# Side-chain requirements at a nanobody interface with a bacterial deaminase

The target is a bacterial 2-iminobutanoate/2-iminopropanoate deaminase.

Target sequence: MKKVFGKAAVPLSMAVRAGDYVYVSGQVPVVDGKVVEGGIEAQTAAVLDHVTAVLETAGCTMSDVVKTFAILTSASDFEAFNKVYATYFPVEPPARTTVEAGLMAADIMVEIEAIAYKPIG

Starting nanobody, numbered sequentially along the chain: QVQLVESGGGMVQPGGSLRLSCAASGFTIRLYALSWVRRAPGKGPEWVSTISLGGGFTNYADSVKGRFTISRDNAKNTLYLQMNSLKPEDTALYYCAAHSAVEGKRHWGQGTQVTVSS

Structure prediction before any mutation:
Amino acid sequence: MKKVFGKAAVPLSMAVRAGDYVYVSGQVPVVDGKVVEGGIEAQTAAVLDHVTAVLETAGCTMSDVVKTFAILTSASDFEAFNKVYATYFPVEPPARTTVEAGLMAADIMVEIEAIAYKPIG
Amino acid sequence: QVQLVESGGGMVQPGGSLRLSCAASGFTIRLYALSWVRRAPGKGPEWVSTISLGGGFTNYADSVKGRFTISRDNAKNTLYLQMNSLKPEDTALYYCAAHSAVEGKRHWGQGTQVTVSS
């Protein structure tokens, strides 16, 4: 049976647990209705902070993450993105897909979803 | 009751220093990104600085880079802003704010006044 965590203004849950896995909706670098200032590095930090906070509501930490899917609006941001991303997964980083694609708001440069594995017995 | 309370403001001469504190109660700041925002007389809010959950990423408005340092102490549930080389244009009411992805709205403090004048 699935268990949902958190609500959003659009039809999604912030996270969903199905068995031993927790699926975190793609997080965006928006605070109080506004995209954070500081470009890709600030936006990556904000997104990963959001992933961290959402995981905690489901009883998980970043070390439980087994997969991320990152969307960048520009491939030229890949190096700067990785610099910040690495600080959130210093030990045994999860599997990852990174793509270049458009996102749902003009100033958003990055969105990341995550899957965590944490058995509940 | 969720609260953020700023302190450490006051009057200082140009070139001086102040350290602002923002104490949180009713929640732990560990899972919140924290920011300083200021409002000069008759002006709208201006973002000053933000610090990530773990403190590993900090960012500053261009107008304060090199002069201000944001930091956090999760064990004391407190956010700080060290302000050096203060200028008259830094005169403002300084607010702290806390944000988490699981809440729809930032928590704000009441503000502490900083006045830089001769």

All structures and statements about binding here come from computation rather than from experiment.

## The CDR2 and CDR3 contacts

The first candidate carries isoleucine in place of Leu53 in the nanobody's CDR2 and tyrosine in place of His99 in CDR3, and it is predicted to improve binding greatly. Like the leucine before it, Ile53 lies against target Asp49 and Thr52 and makes a backbone hydrogen bond to Asp49. Tyr99 keeps the contact with target Val31 but trades the histidine's hydrogen bond to target His50 for packing against that residue. The larger ring may cover this surface better, although the gain cannot be assigned to either substitution alone. Both are carried forward in the current lead.

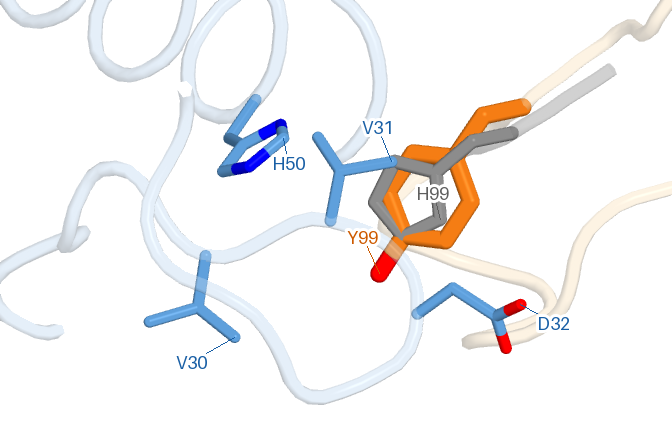
Tyrosine in place of binder His99 beside target Val30, Val31, Asp32 and His50, with the old side chain in gray, the new one in orange and target residues in blue. These views use one predicted model apiece and draw its polar contacts as dashes; the text goes by what most predictions agree on, which may be fewer bonds.

With isoleucine in place of Val102 in CDR3, the nanobody is expected to be a weaker binder. Valine rests on Ala53, Val54 and Thr57 of a target helix, whereas isoleucine retains only Ala53 and Thr57. Both side chains are hydrophobic and branched near the backbone, which suggests that the extra bulk is the difficulty. The current lead keeps valine.

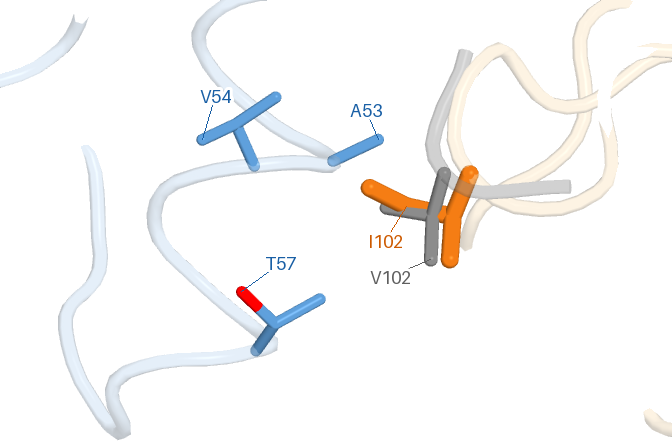
Isoleucine in place of binder Val102, with target Ala53, Val54 and Thr57.

Glutamate in place of Ser52 in CDR2 is predicted to be severely damaging. The serine only grazes target Asp49 and Tyr88, and the glutamate variant cannot be positioned reliably on the target. A longer, negatively charged side chain near Asp49 could cause both crowding and repulsion, but this is an inference from the serine's surroundings.

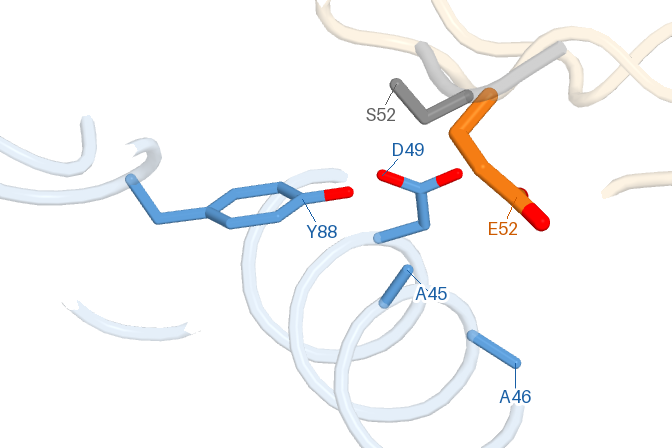
Glutamate in place of binder Ser52, shown with target Ala45, Ala46, Asp49 and Tyr88.

Further along CDR2, serine in place of Asn59 is predicted to be tolerated. Asparagine makes marginal contact with target Glu37, Gly38 and Ala42, and the shorter serine has no consistent partner. Little seems to depend on these peripheral contacts, and with no gain from the change, Asn59 stays.

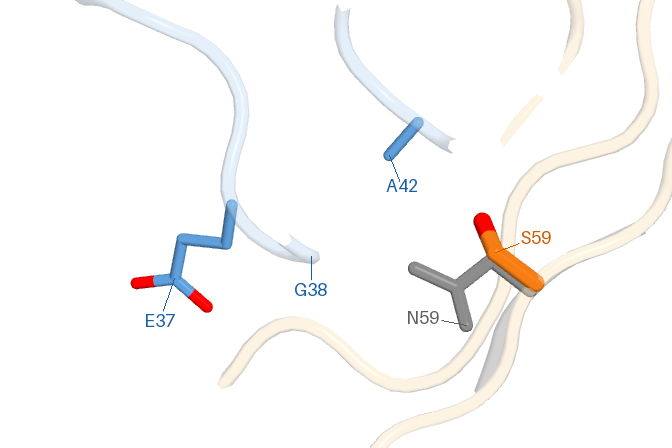
Serine in place of binder Asn59, with target Glu37, Gly38 and Ala42.

A candidate combining serine in place of Ile53 with tyrosine in place of Val102 is far inferior by the score. In the current lead, these binder residues meet the same target helix, Ile53 at Asp49 and Thr52 and Val102 at Ala53, Val54 and Thr57. The variant yields no dependable model of the complex. Serine removes nonpolar surface at one site while tyrosine adds considerable bulk at the other, and either or both could be responsible.

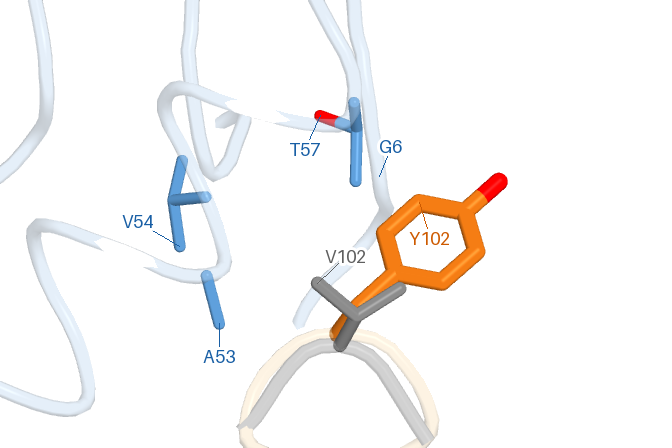
Tyrosine in place of binder Val102, shown with target Gly6, Ala53, Val54 and Thr57.

## CDR3 and the target loop at Val31 and Asp32

Asparagine in place of binder Lys105 is predicted to impair binding. The lysine brushes target Asp32, while asparagine makes no persistent contact, and the neighbouring binder Arg106 gains a salt bridge to Asp32. The contacts therefore do not readily explain the decline. Removing a positive charge near an acidic residue may contribute, since electrostatic attraction does not require close packing.

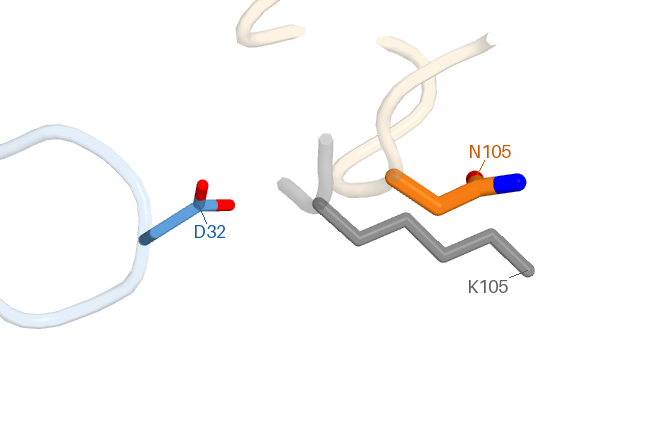
Asparagine in place of binder Lys105, with target Asp32.

Tryptophan in place of Tyr99 leaves predicted binding essentially unchanged. The indole preserves the tyrosine's packing against target Val31 and His50 and also reaches Asp32. The site appears to have room for a larger aromatic ring without rewarding it, so the current lead retains tyrosine.

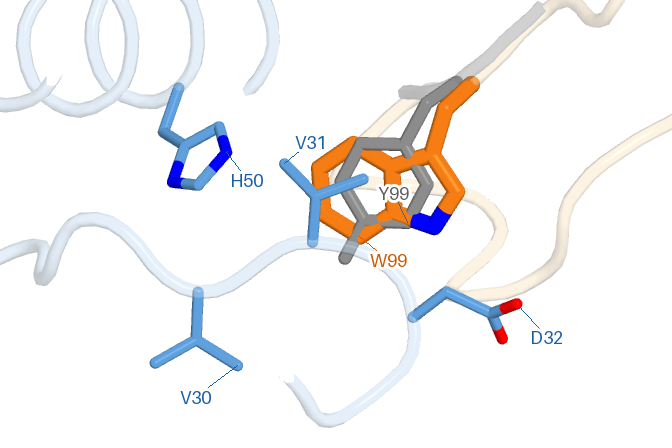
Tryptophan in place of binder Tyr99, alongside target Val30, Val31, Asp32 and His50.

## The helical face around target Asp49

Phenylalanine in place of Ser52, together with leucine in place of Val102, is predicted to destabilize the complex. Where serine hardly meets the target, the phenyl ring lies across Ala42, Ala45, Ala46 and Asp49. Binder Trp47 also gains contact with target Glu37, and binder Gly54 forms a backbone hydrogen bond to target Tyr88. Against these additions, Leu102 keeps target Ala53 and Thr57 but loses Val54, and binder Ile53 loses target Thr52. The pattern suggests that the nanobody shifts to accommodate the larger side chains, although their separate effects are unresolved.

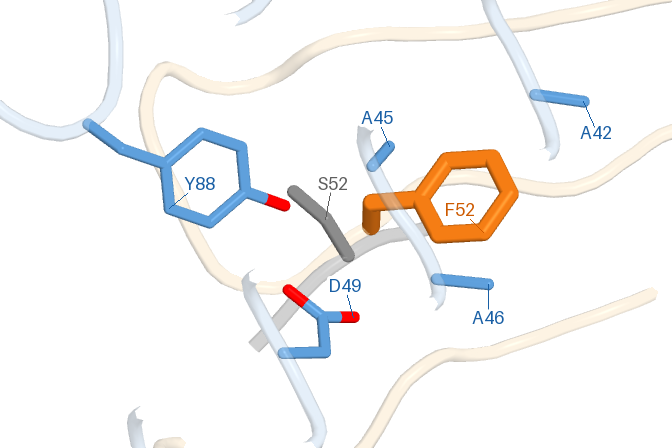
Phenylalanine in place of binder Ser52, with target Ala42, Ala45, Ala46, Asp49 and Tyr88.

In CDR3, asparagine in place of Ser100 is predicted to be advantageous. Both residues make only glancing contact with target Ala53, so the contacts offer no explanation. The amide might influence the conformation of the loop, but this remains conjecture. Asn100 joins Ile53 and Tyr99 in the current lead.

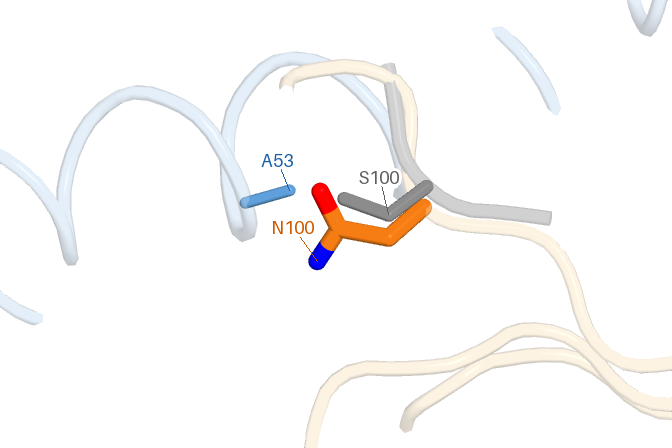
Asparagine in place of binder Ser100, with target Ala53.

The candidate with lysine in place of Ile53 is expected to be a much weaker binder. Isoleucine supplies packing against target Asp49 and Thr52 along with its backbone hydrogen bond, whereas no credible bound arrangement emerges for lysine. Although a positive charge might seem a natural partner for Asp49, the result suggests that this position is better served by a branched nonpolar side chain.

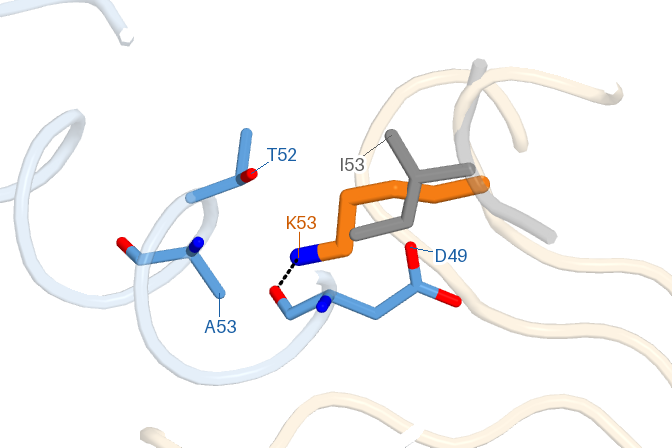
Lysine in place of binder Ile53, shown with target Asp49, Thr52 and Ala53.

Aspartate in place of Gly56 in CDR2 is neither superior nor inferior by the score. Each residue only skims target Thr87, consistent with a position at the rim of the interface, where a carboxylate could remain in water. The substitution is not carried forward.

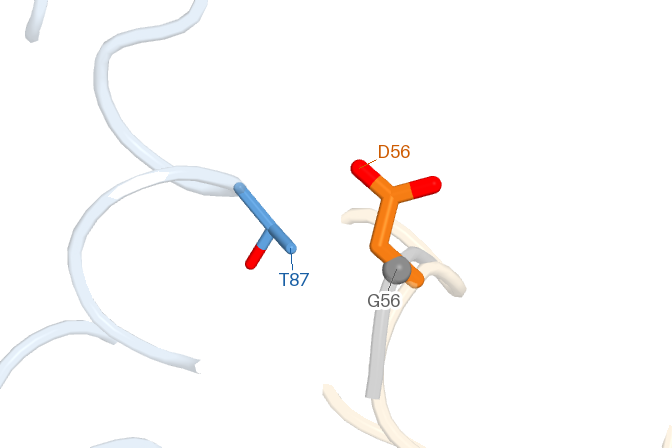
Aspartate in place of binder Gly56, with target Thr87.

Introducing tyrosine in place of Ala101 and tryptophan in place of Val102 is predicted to destabilize the complex severely. In the current lead, Ala101 sits against target His50, and Val102 against target Ala53, Val54 and Thr57. The variant has no trustworthy placement, so its contacts are unknown. Adjacent large rings plausibly keep CDR3 from approaching the helix, though neither can be blamed individually.

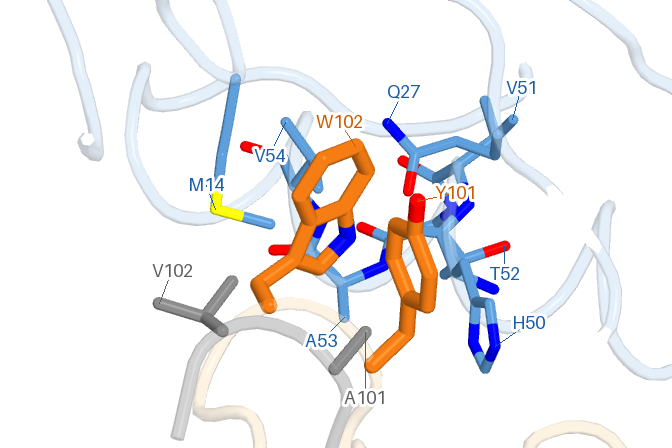
Tryptophan in place of binder Val102 and tyrosine in place of Ala101, laid onto the earlier design's pose, with target Met14, Gln27 and His50 through Val54.

## The surface around target Val31 and His50

Alanine in place of Tyr99 is predicted to impair binding sharply. In the current lead the tyrosine covers target Val31, Asp32 and His50, whereas alanine scarcely reaches Val31. Binder Arg106 gains a salt bridge to Asp32, which does not make up the deficit. This single substitution indicates that the side chain at position 99 is a major contributor to the modelled interface.

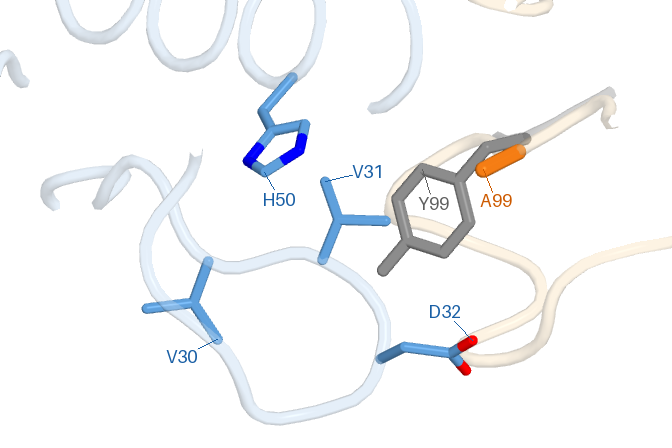
Alanine in place of binder Tyr99, with target Val30, Val31, Asp32 and His50.

Serine in place of Tyr99 is also far inferior by the score. The ring's packing again dwindles to a faint contact with target Val31, even though binder Arg106 now leans on that residue. A hydroxyl on a short side chain is thus no replacement for tyrosine. Read alongside the tolerance of tryptophan, the result points to broad aromatic surface as the useful property.

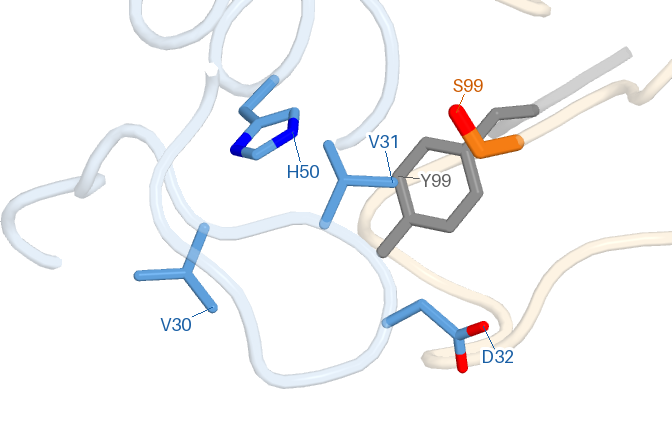
Serine in place of binder Tyr99, shown with target Val30, Val31, Asp32 and His50.

## Packing along the target helix

In CDR1, isoleucine in place of Ala33 is predicted to stabilize the complex. Alanine is only just within reach of target Asp49, whereas isoleucine packs against it. The larger side chain probably fills spare space beside the helix, since even a charged residue offers carbon atoms for van der Waals contact. Ile33 is incorporated into the current lead.

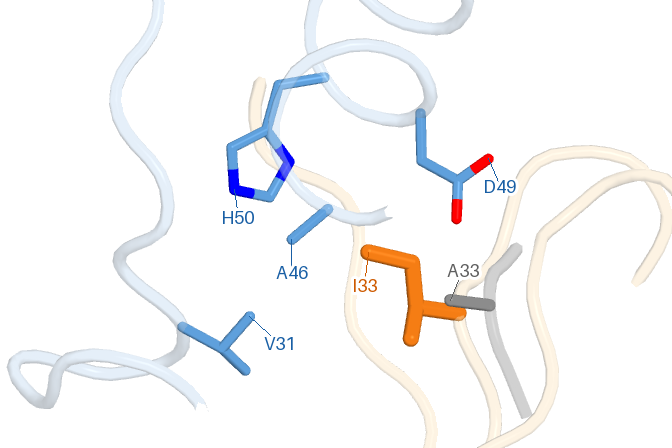
Isoleucine in place of binder Ala33, with target Val31, Ala46, Asp49 and His50.

Alanine in place of Val102 is predicted to be tolerated. Valine's packing against target Ala53, Val54 and Thr57 gives way to light contact with Ala53 and Thr57. Because alanine gives up Val54 at no evident cost, loss of that contact alone is unlikely to explain the earlier result with isoleucine. A size limit fits better, as every candidate with a larger residue here is inferior by the score, although only isoleucine is tested alone. Valine is retained.

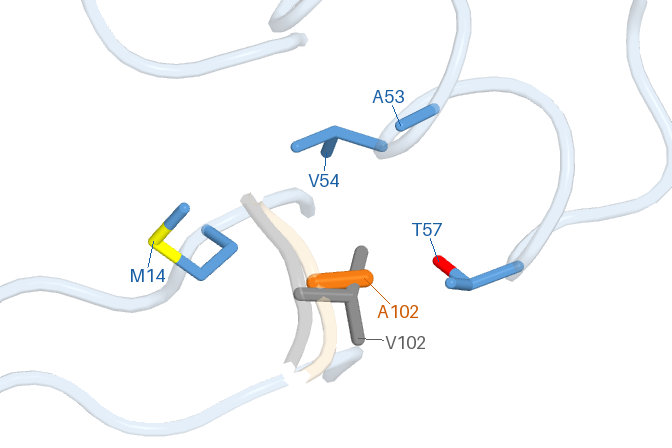
Alanine in place of binder Val102, alongside target Met14, Ala53, Val54 and Thr57.

With tryptophan in place of Ser52, the nanobody is expected to be a far weaker binder. Serine's slight contact with target Asp49 and Tyr88 is replaced by packing across Val36, Ala42, Ala45, Ala46 and Asp49. Binder Gly54 gains a backbone hydrogen bond to Asp49, and binder Asn59 settles against Ala42. However, binder Ile53 loses target Thr52 and binder Phe57 loses target Ala42. As in the phenylalanine candidate, the ring appears to gain its contacts by displacing its neighbours, and Ser52 is kept.

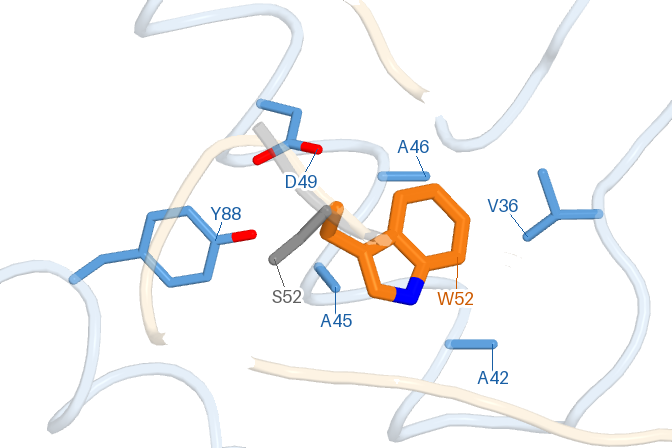
Tryptophan in place of binder Ser52, with target Val36, Ala42, Ala45, Ala46, Asp49 and Tyr88.

## The interface as a whole

The highest-ranked design has isoleucine in place of both Ala33 and Leu53, tyrosine in place of His99 and asparagine in place of Ser100. It is expected to be a much stronger binder than the starting nanobody, and its interface is modelled with confidence.

Its sequence is: QVQLVESGGGMVQPGGSLRLSCAASGFTIRLYILSWVRRAPGKGPEWVSTISIGGGFTNYADSVKGRFTISRDNAKNTLYLQMNSLKPEDTALYYCAAYNAVEGKRHWGQGTQVTVSS

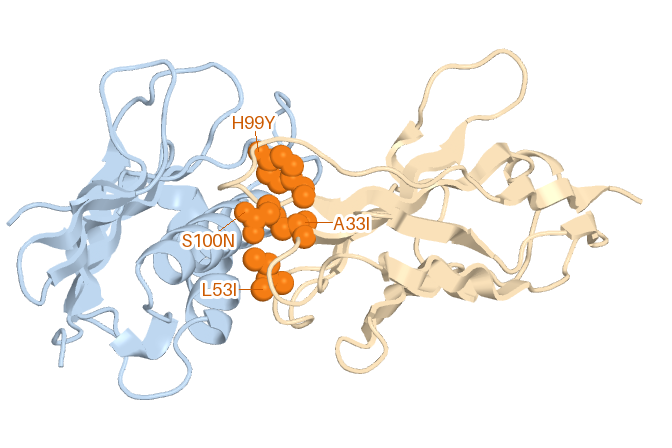
The whole final complex, with the target in pale blue, the binder in pale orange and the side chains that differ from the start as orange spheres.

The predictions favor a binder that lies close along the target helix bearing Asp49 and His50 while covering the loop at Val31 and Asp32. They call for a large aromatic residue, tyrosine or tryptophan, at binder position 99, and for branched nonpolar residues at 33 and 53, where isoleucines meet target Asp49. They also favor a small residue at 52, valine or alanine at 102, and asparagine at 100 and lysine at 105, the last two for reasons the contacts leave unclear. Positions 56 and 59 accept the changes examined.

Other binder residues complete the modelled interface without having been varied individually. Arg30 forms a salt bridge to target Glu56, with Leu31 packed alongside, and Phe57 covers target Glu41, Ala42, Ala45 and Val84. Trp47, Ala101 and Arg106 meet target Glu37, His50 and Asp32, respectively.

The predictions disfavor small residues at 99, lysine at 53, glutamate or a bulky ring at 52, and side chains larger than valine at 102. On this surface, added bulk appears helpful only where it fills available space without disturbing the packing around it.